A tryptophan on a β-strand, beside a helix bearing an aspartate and an arginine, marked the site on the target, a DUF4242 domain-containing protein from Mycobacteriaceae. The binder was a nanobody of 113 residues.

Target sequence: MSGAVPTATRFLVEWYRPDLTPQSTDDLVADLDRATADLSAEGSPVWVLMTLAVPTDEVLYGVFAAHSPDVVQAACIRAGAAPERMSYDVDARITEHFRVGSSGPPPQLAV

Starting nanobody: QVQLQESGGGLVQAGGSLRLSCAASGNIFNLFGAGWYRQAPGKEREFVAAIQGLGNTAYADSVKGRFTISRDNAKNTVYLQMNSLKPEDTAVYYCASADEDYWGQGTQVTVSS

Modelled complex:
């Protein structure tokens, strides 16, 4: 067997948001941060990894990590923003430079 | 590649304290948050604590009031302060990035009665 610990799967949530503003985006992200923390404490780990606002399309996207789509939906509903659409088994990739940071990595840890 | 390294585990008597550290080789904890999990012998891995991307914290009921998760963004490190330890807290403790792509190898915590 591989020695890798299984990862949570990823979900893409779309919200239709006419009149999307930086403030309304910040407010939703804060509500999601709280909702995901609360659900995690209840035994259902869930995380907001990224949000992408596209005001010209009137859409906000959210990328979540969780072990069930029902938990993602619950987080969104608790945050006051039921999903317009949810996509499952999303392959989200973040470039190595973004993850490592701008000042260079700390010393490589032994594997 | 981002790597995670736990430290701070050990043997402690009931009622004692330990502080676990999880150092990352990248800026992953600032962006996504982090979690601590544990697995006791013969049991499934269970959630212990989380710190979300904006800093909201969450704890399993069994550890609320005794454990505190925190992070030091300048050091890319997440901590778990464990107070009032009980024999039931005996487990291997794992840190993980919030996206669960990266896990440490675990640190043993043993609480003797």
């Amino acid at each position: 067997m591989s020695g890798a610990v299984p990862t949570a799967t990823r979900f893409l949530v779309e919200w239709y948001r006419p009149d999307l503003t930086p403030q309304s985006t910040d407010d939703l992200v804060a509500d999601l941060d709280r909702a995901t923390a609360d659900l995690s404490a209840e035994g259902s780990p869930v995380w907001v990894l990224m949000t992408l606002a596209v005001p010209t399309d009137e859409v906000l996207y959210g990328v979540f990590a969780a072990h069930s789509p029902d938990v993602v939906q619950a987080a969104c509903i608790r945050a006051g923003a039921a999903p317009e659409r949810m996509s499952y088994d999303v392959d989200a990739r973040i470039t190595e430079h973004f993850r490592v940071g701008s000042s260079g990595p700390p010393p490589q840890l032994a594997v | 590649q981002v790597q995670l390294q736990e430290s701070g585990g050990g043997l402690v008597q009931a009622g004692g304290s330990l502080r676990l550290s999880c150092a990352a080789s990248g800026n992953i904890f600032n962006l996504f948050g982090a979690g601590w999990y544990r697995q006791a012998p013969g049991k499934e891995r269970e959630f212990v604590a989380a710190i979300q991307g904006l800093g909201n914290t969450a704890y399993a009921d069994s550890v609320k009031g005794r454990f505190t998760i925190s992070r030091d963004n300048a050091k890319n490190t997440v901590y778990l302060q464990m107070n009032s330890l009980k024999p039931e807290d005996t487990a291997v403790y794992y840190c993980a990035s919030a996206d669960e792509d990266y896990w440490g190898q675990g640190t043993q915590v043993t609480v003797s009665s």

Every structure and binding outcome here was computed, and none was measured. Residues are numbered sequentially along each chain, without an antibody numbering scheme.

In the starting design, which served as the first lead, the binder's CDR2 loop lay against the target helix at D33, R34 and A37. Binder A50 and A98 touched the target's tryptophan, W47, while acidic residues of CDR3 reached target R10, H67 and R99. In CDR1, F32 rested on target L49 and I94.

## Mutant 1: G55→L

Given G55→L, the binder was predicted to bind worse. This CDR2 glycine had only grazed target D33, yet with leucine the complex could not be modelled reliably. The loop may have needed glycine's small size or backbone freedom.

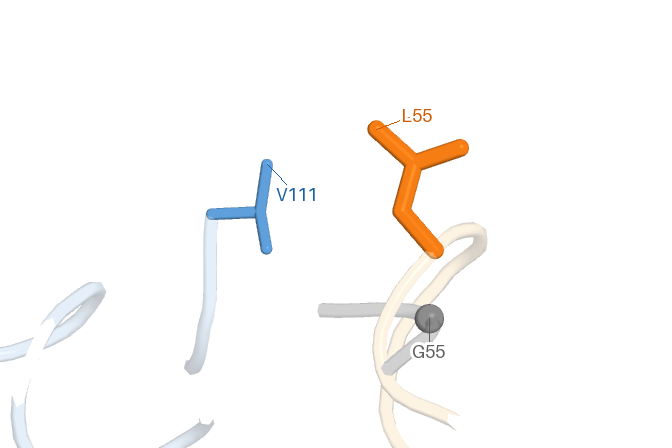
G55→L is shown with target V111, with the old side chain in gray, the new in orange and the target residue in blue. Dashes in these pictures mark polar contacts in a single prediction; the text goes by what most predictions agree on, which may be fewer bonds.

## Mutant 2: G26→M + I28→E + A58→W

Built from the current lead, G26→M + I28→E + A58→W was the weaker binder in prediction. In CDR1, G26 had brushed target R99 and V100, and I28 had brushed R99. In CDR2, A58 had rested against target A37 and A41. No dependable binding arrangement emerged. Tryptophan may have crowded the helix, but its effect could not be separated from the other mutations.

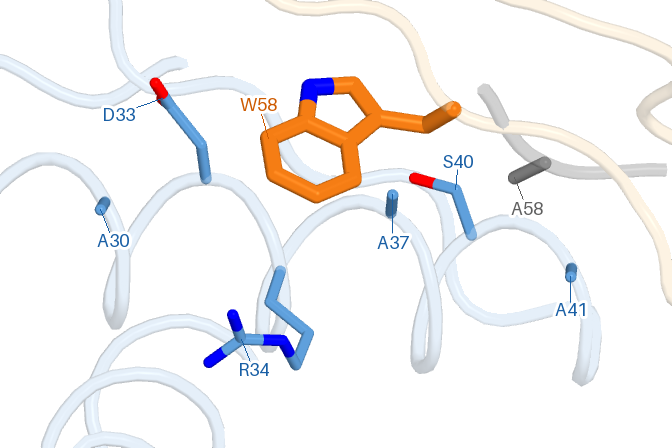
A58→W is shown with target residues including A37, S40 and A41.

## Mutant 3: G53→R

According to the structural model, G53→R left binding about the same. This CDR2 position kept its backbone hydrogen bond to target D33, and binder I28 gained contact with target R99. A bond made through the backbone can survive a change of side chain, which probably explained the tolerance. The mutation was not kept.

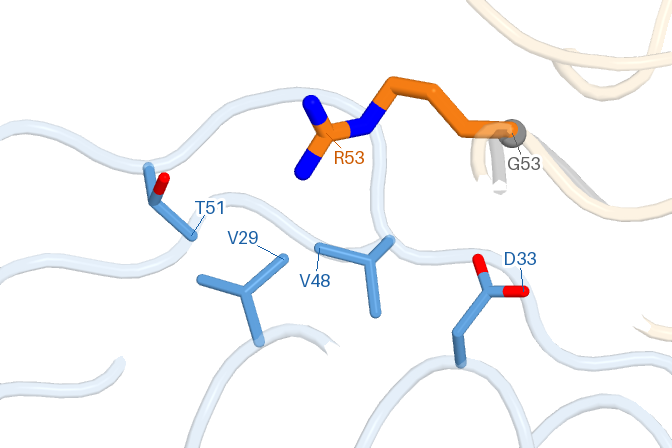
G53→R is shown with target V29, D33, V48 and T51.

## Mutant 4: I51→F + T57→I + E100→D

Carrying I51→F + T57→I + E100→D, the binder was expected to attach less firmly. In CDR2, I51 and T57 had lightly touched target W47 and A37, respectively. In CDR3, E100 had lain against target A8 and hydrogen-bonded to H67. The mutant could not be placed with confidence. Aspartate's shorter reach or the added bulk in CDR2 could have been responsible.

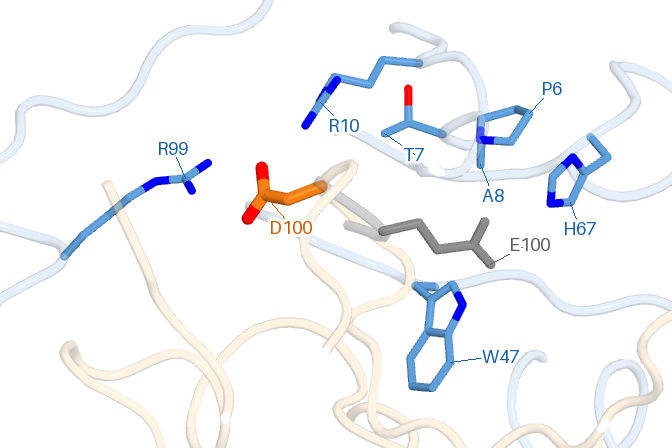
E100→D is shown laid onto the earlier design's pose, with target residues including A8, W47 and H67.

## Mutant 5: G26→Y

With G26→Y installed, the nanobody was modelled as a roughly equivalent binder. Tyrosine settled against target V100, where glycine had only skimmed R99 and V100. This added CDR1 contact brought no evident benefit, and the starting design remained the current lead.

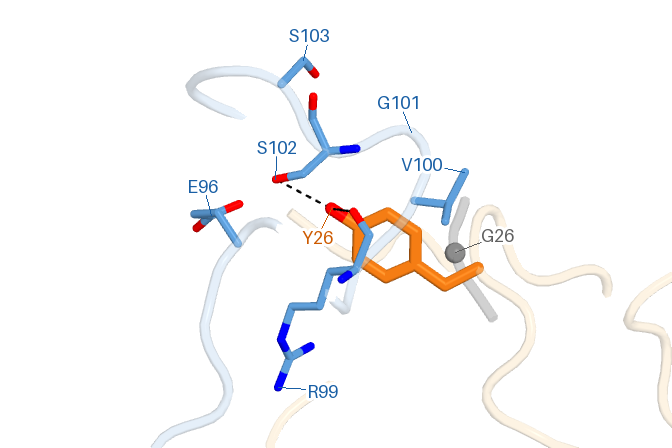
G26→Y is shown with target residues including R99 and V100.

## Mutant 6: A58→G

The A58→G mutant was predicted to engage the target far more strongly than the current lead did. Losing the methyl group reduced contact with target A37 and A41 to a light touch, while binder framework residue R45 gained contact with target V5. A smaller residue facing the helix may have let the whole nanobody seat better. This mutant became the current lead.

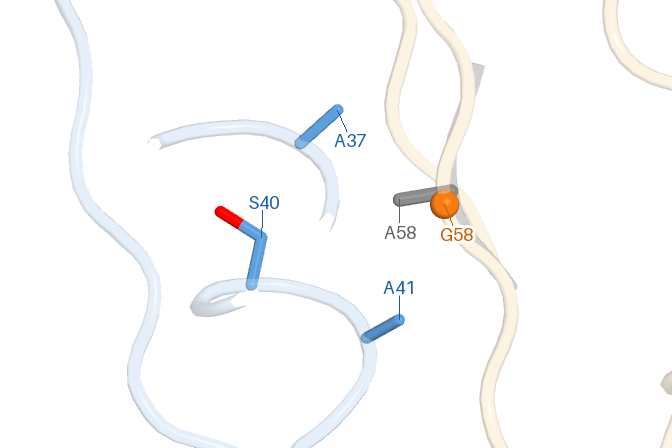
A58→G is shown with target A37, S40 and A41.

## Mutant 7: E100→A

Given E100→A, the binder was expected to bind worse. Glutamate had hydrogen-bonded to target H67 and pressed against A8, whereas alanine lost the bond and scarcely reached A8. The position appeared to benefit from both a long side chain and a polar tip, and E100 was retained.

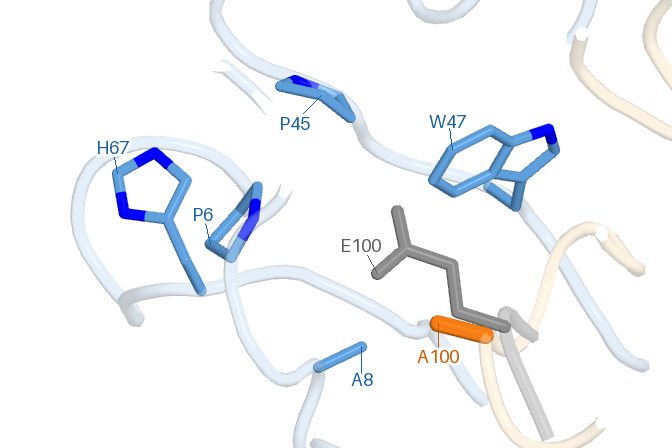
E100→A is shown with target residues including A8, W47 and H67.

## Mutant 8: G55→S

Made from the current lead, G55→S was computed to be much the weaker binder. Glycine's faint contact with target D33 gave way to a complex with no reliable placement. Since small, polar serine had fared badly, as had leucine, the likely requirement was a backbone conformation that glycine adopts most easily.

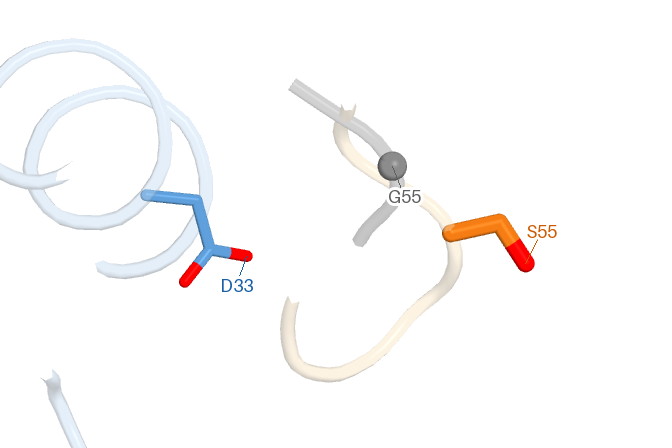
G55→S is shown with target D33.

## Mutant 9: A98→G

In the structural model, A98→G increased binding. This CDR3 residue stopped packing against target W47 but kept its backbone hydrogen bond to it. Binder E100 now lay against W47 and hydrogen-bonded to it, and the backbone of binder D99 bonded to target R10. Removing a methyl group apparently let its neighbours make better contacts. The new current lead carried A58→G + A98→G.

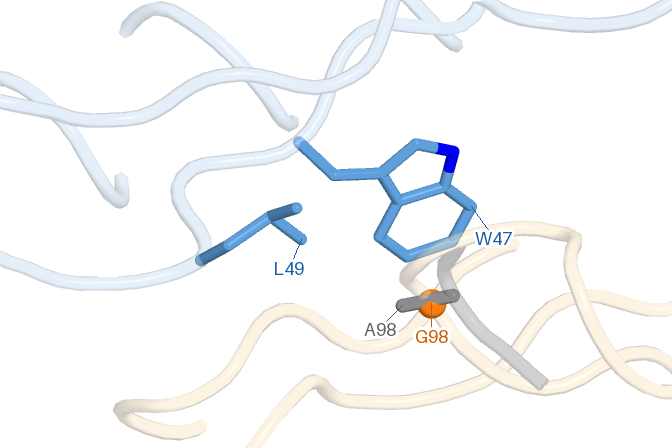
A98→G is shown with target W47 and L49.

## Mutant 10: N56→R + E100→H + D101→Y

Carrying N56→R + E100→H + D101→Y, the binder was predicted to attach far less firmly. Binder N56 had hydrogen-bonded to target D33 and R34, and E100 to target W47 and H67, while D101 had formed a salt bridge with target R10. No trustworthy complex emerged. Removing acids and adding arginine near the target's arginines plausibly spoiled the charge match, although no single mutation could be blamed.

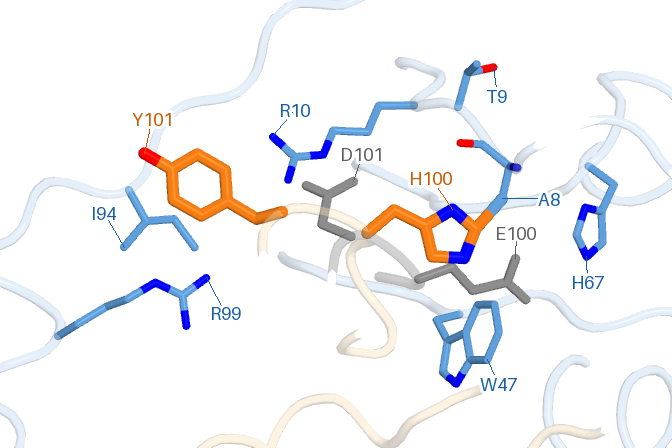
E100→H + D101→Y is shown with target residues including R10, W47 and H67.

## Mutant 11: N56→T

With N56→T installed, the nanobody was an inferior binder in prediction. Threonine preserved hydrogen bonding to target D33 and added contact with A37, but lost the hydrogen bond to R34. Binder R45 also came away from target V5, and binder L54 from target A30. Threonine branches close to the backbone and may have shifted the loop. It was not kept.

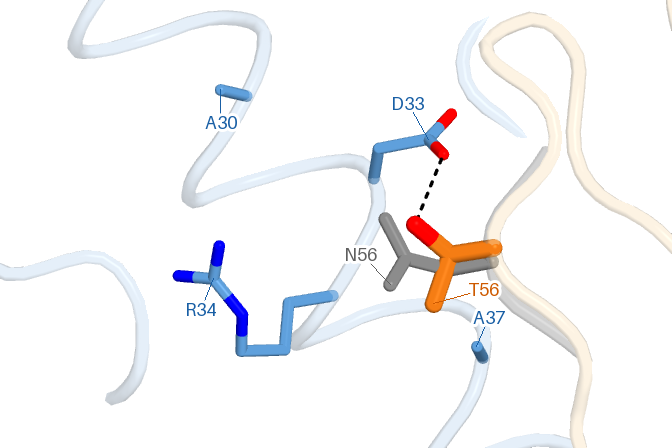
N56→T is shown with target A30, D33, R34 and A37.

## Mutant 12: N30→S + G53→A + N56→S

The N30→S + G53→A + N56→S mutant was computed to engage the target more strongly than the current lead did. Binder position 30 made no consistent contact before or after, and position 53 kept its backbone bond to target D33. Binder S56 preserved asparagine's bonding to D33, but its hydrogen bond with target R34 now went to the backbone. A short, unbranched polar side chain may have suited the helix, though serine's contribution was not isolated. All three mutations entered the current lead.

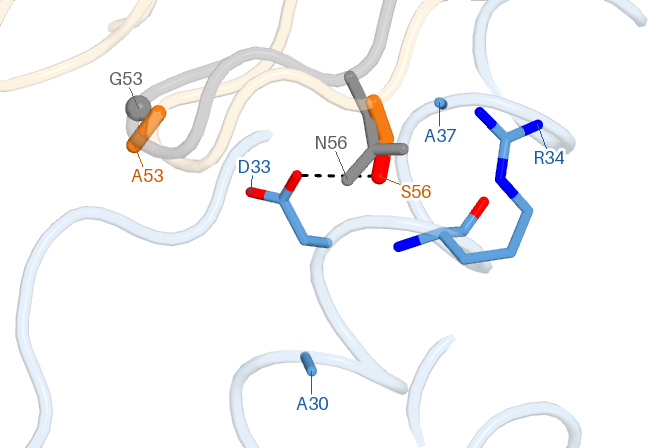
N56→S + G53→A is shown with target A30, D33, R34 and A37.

## Mutant 13: A50→F

Given A50→F, the binder was predicted to bind far worse. This CDR2 alanine had sat directly against target W47, and with phenylalanine the binding geometry became uncertain. Aromatic rings can stack favorably when there is room, but this space probably accommodated little more than a methyl group.

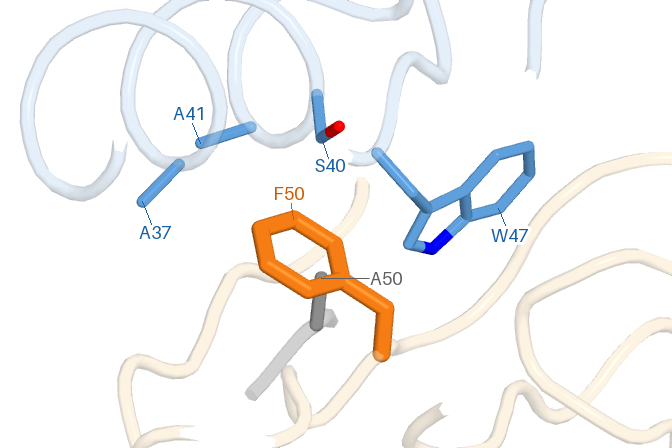
A50→F is shown with target A37, S40, A41 and W47.

## Mutant 14: L31→I + A53→G + G98→A

Built from the current lead, L31→I + A53→G + G98→A was modelled as the weaker binder. In CDR1, I31 grazed target F98, where leucine had no longer made a stable contact. Binder G53 kept the backbone bond to target D33. Binder A98 regained packing against target W47, while E100 lost both its packing and its hydrogen bond there. A salt bridge gained between binder D99 and target R10 evidently did not compensate. The pattern suggested competition for W47, but three simultaneous mutations left the cause open.

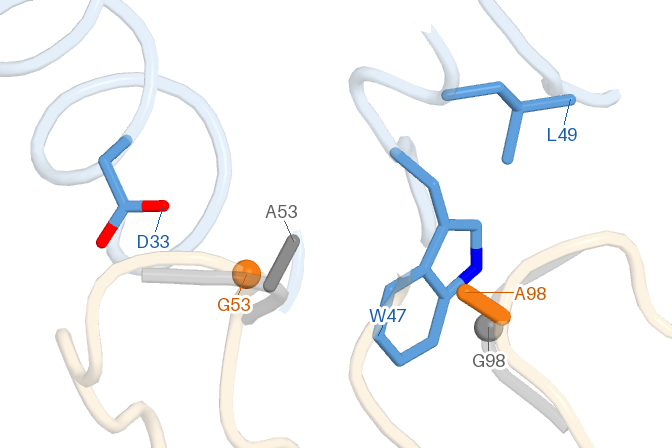
G98→A + A53→G is shown with target D33, W47 and L49.

## Mutant 15: L54→D

Carrying L54→D, the binder was expected to attach far less firmly. This CDR2 leucine had rested on target V29 and D33, with its backbone bonded to D33. The mutant found no convincing placement. Aspartate probably both removed a hydrophobic contact and set a negative charge beside another.

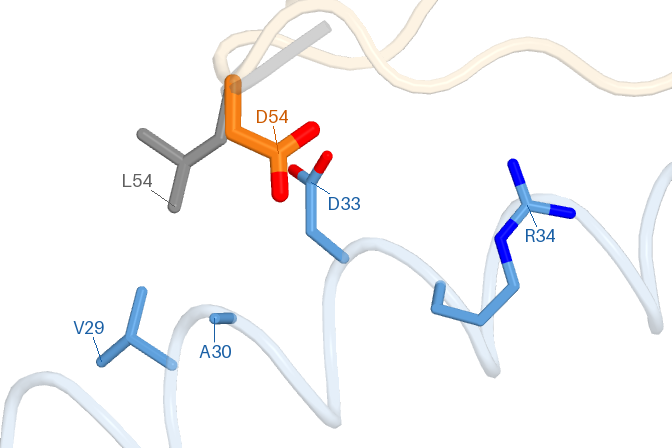
L54→D is shown laid onto the earlier design's pose, with target V29, A30, D33 and R34.

## Mutant 16: G98→A

With G98→A installed alone, the nanobody was predicted to be an inferior binder. Alanine again met target W47, and binder E100 lost its hydrogen bond to that residue. Binder D99 traded its backbone bond to target R10 for a salt bridge, and binder Q52 lost contact with target D33. This reversal supported the inference that a methyl group at position 98 cost more in neighbouring contacts than it supplied.

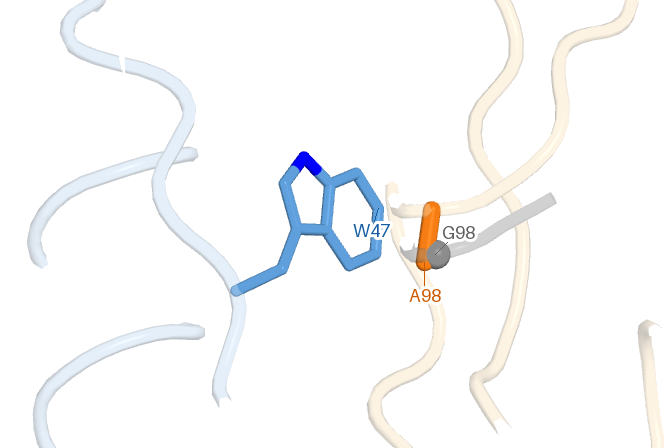
G98→A is shown with target W47.

## What the predictions favored

The best design was mutant 12, which carried N30→S + G53→A + N56→S + A58→G + A98→G. It was predicted to bind far better than the starting nanobody, and its interface was modelled with confidence.

Final nanobody: QVQLQESGGGLVQAGGSLRLSCAASGNIFSLFGAGWYRQAPGKEREFVAAIQALGSTGYADSVKGRFTISRDNAKNTVYLQMNSLKPEDTAVYYCASGDEDYWGQGTQVTVSS

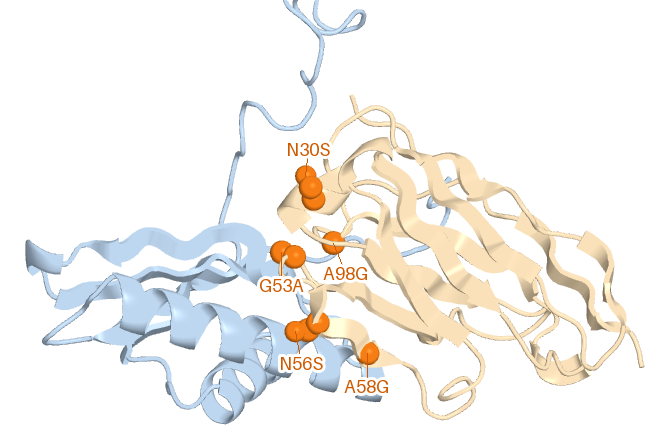
The final complex is shown with the target in pale blue, the binder in pale orange and the side chains that differ from the start as orange spheres.

Along the target helix, the predictions favored a compact CDR2 that bonded largely through its backbone, with binder residues 53 to 56 engaging target D33 and T57 engaging target R34. They favored hydrophobic leucine at 54, glycine at 55 and 58, and small alanine at 50. Serine at 56 belonged to the best combination, while position 53 tolerated even arginine. Binder Q52 hydrogen-bonded to target T36, binder F32 covered target L49 and I94, and binder F47 covered target S40 and A41, although these positions were never varied.

Around target W47, the predictions favored glycine at binder position 98, together with a glutamate at 100 long enough to reach target A8, W47 and H67. Binder D101 supplied an acidic partner for target R10. The changes to avoid, by prediction, were a side chain at 55, an aromatic ring at 50, an acid at 54, threonine at 56, a return to alanine at 98 and truncation of E100.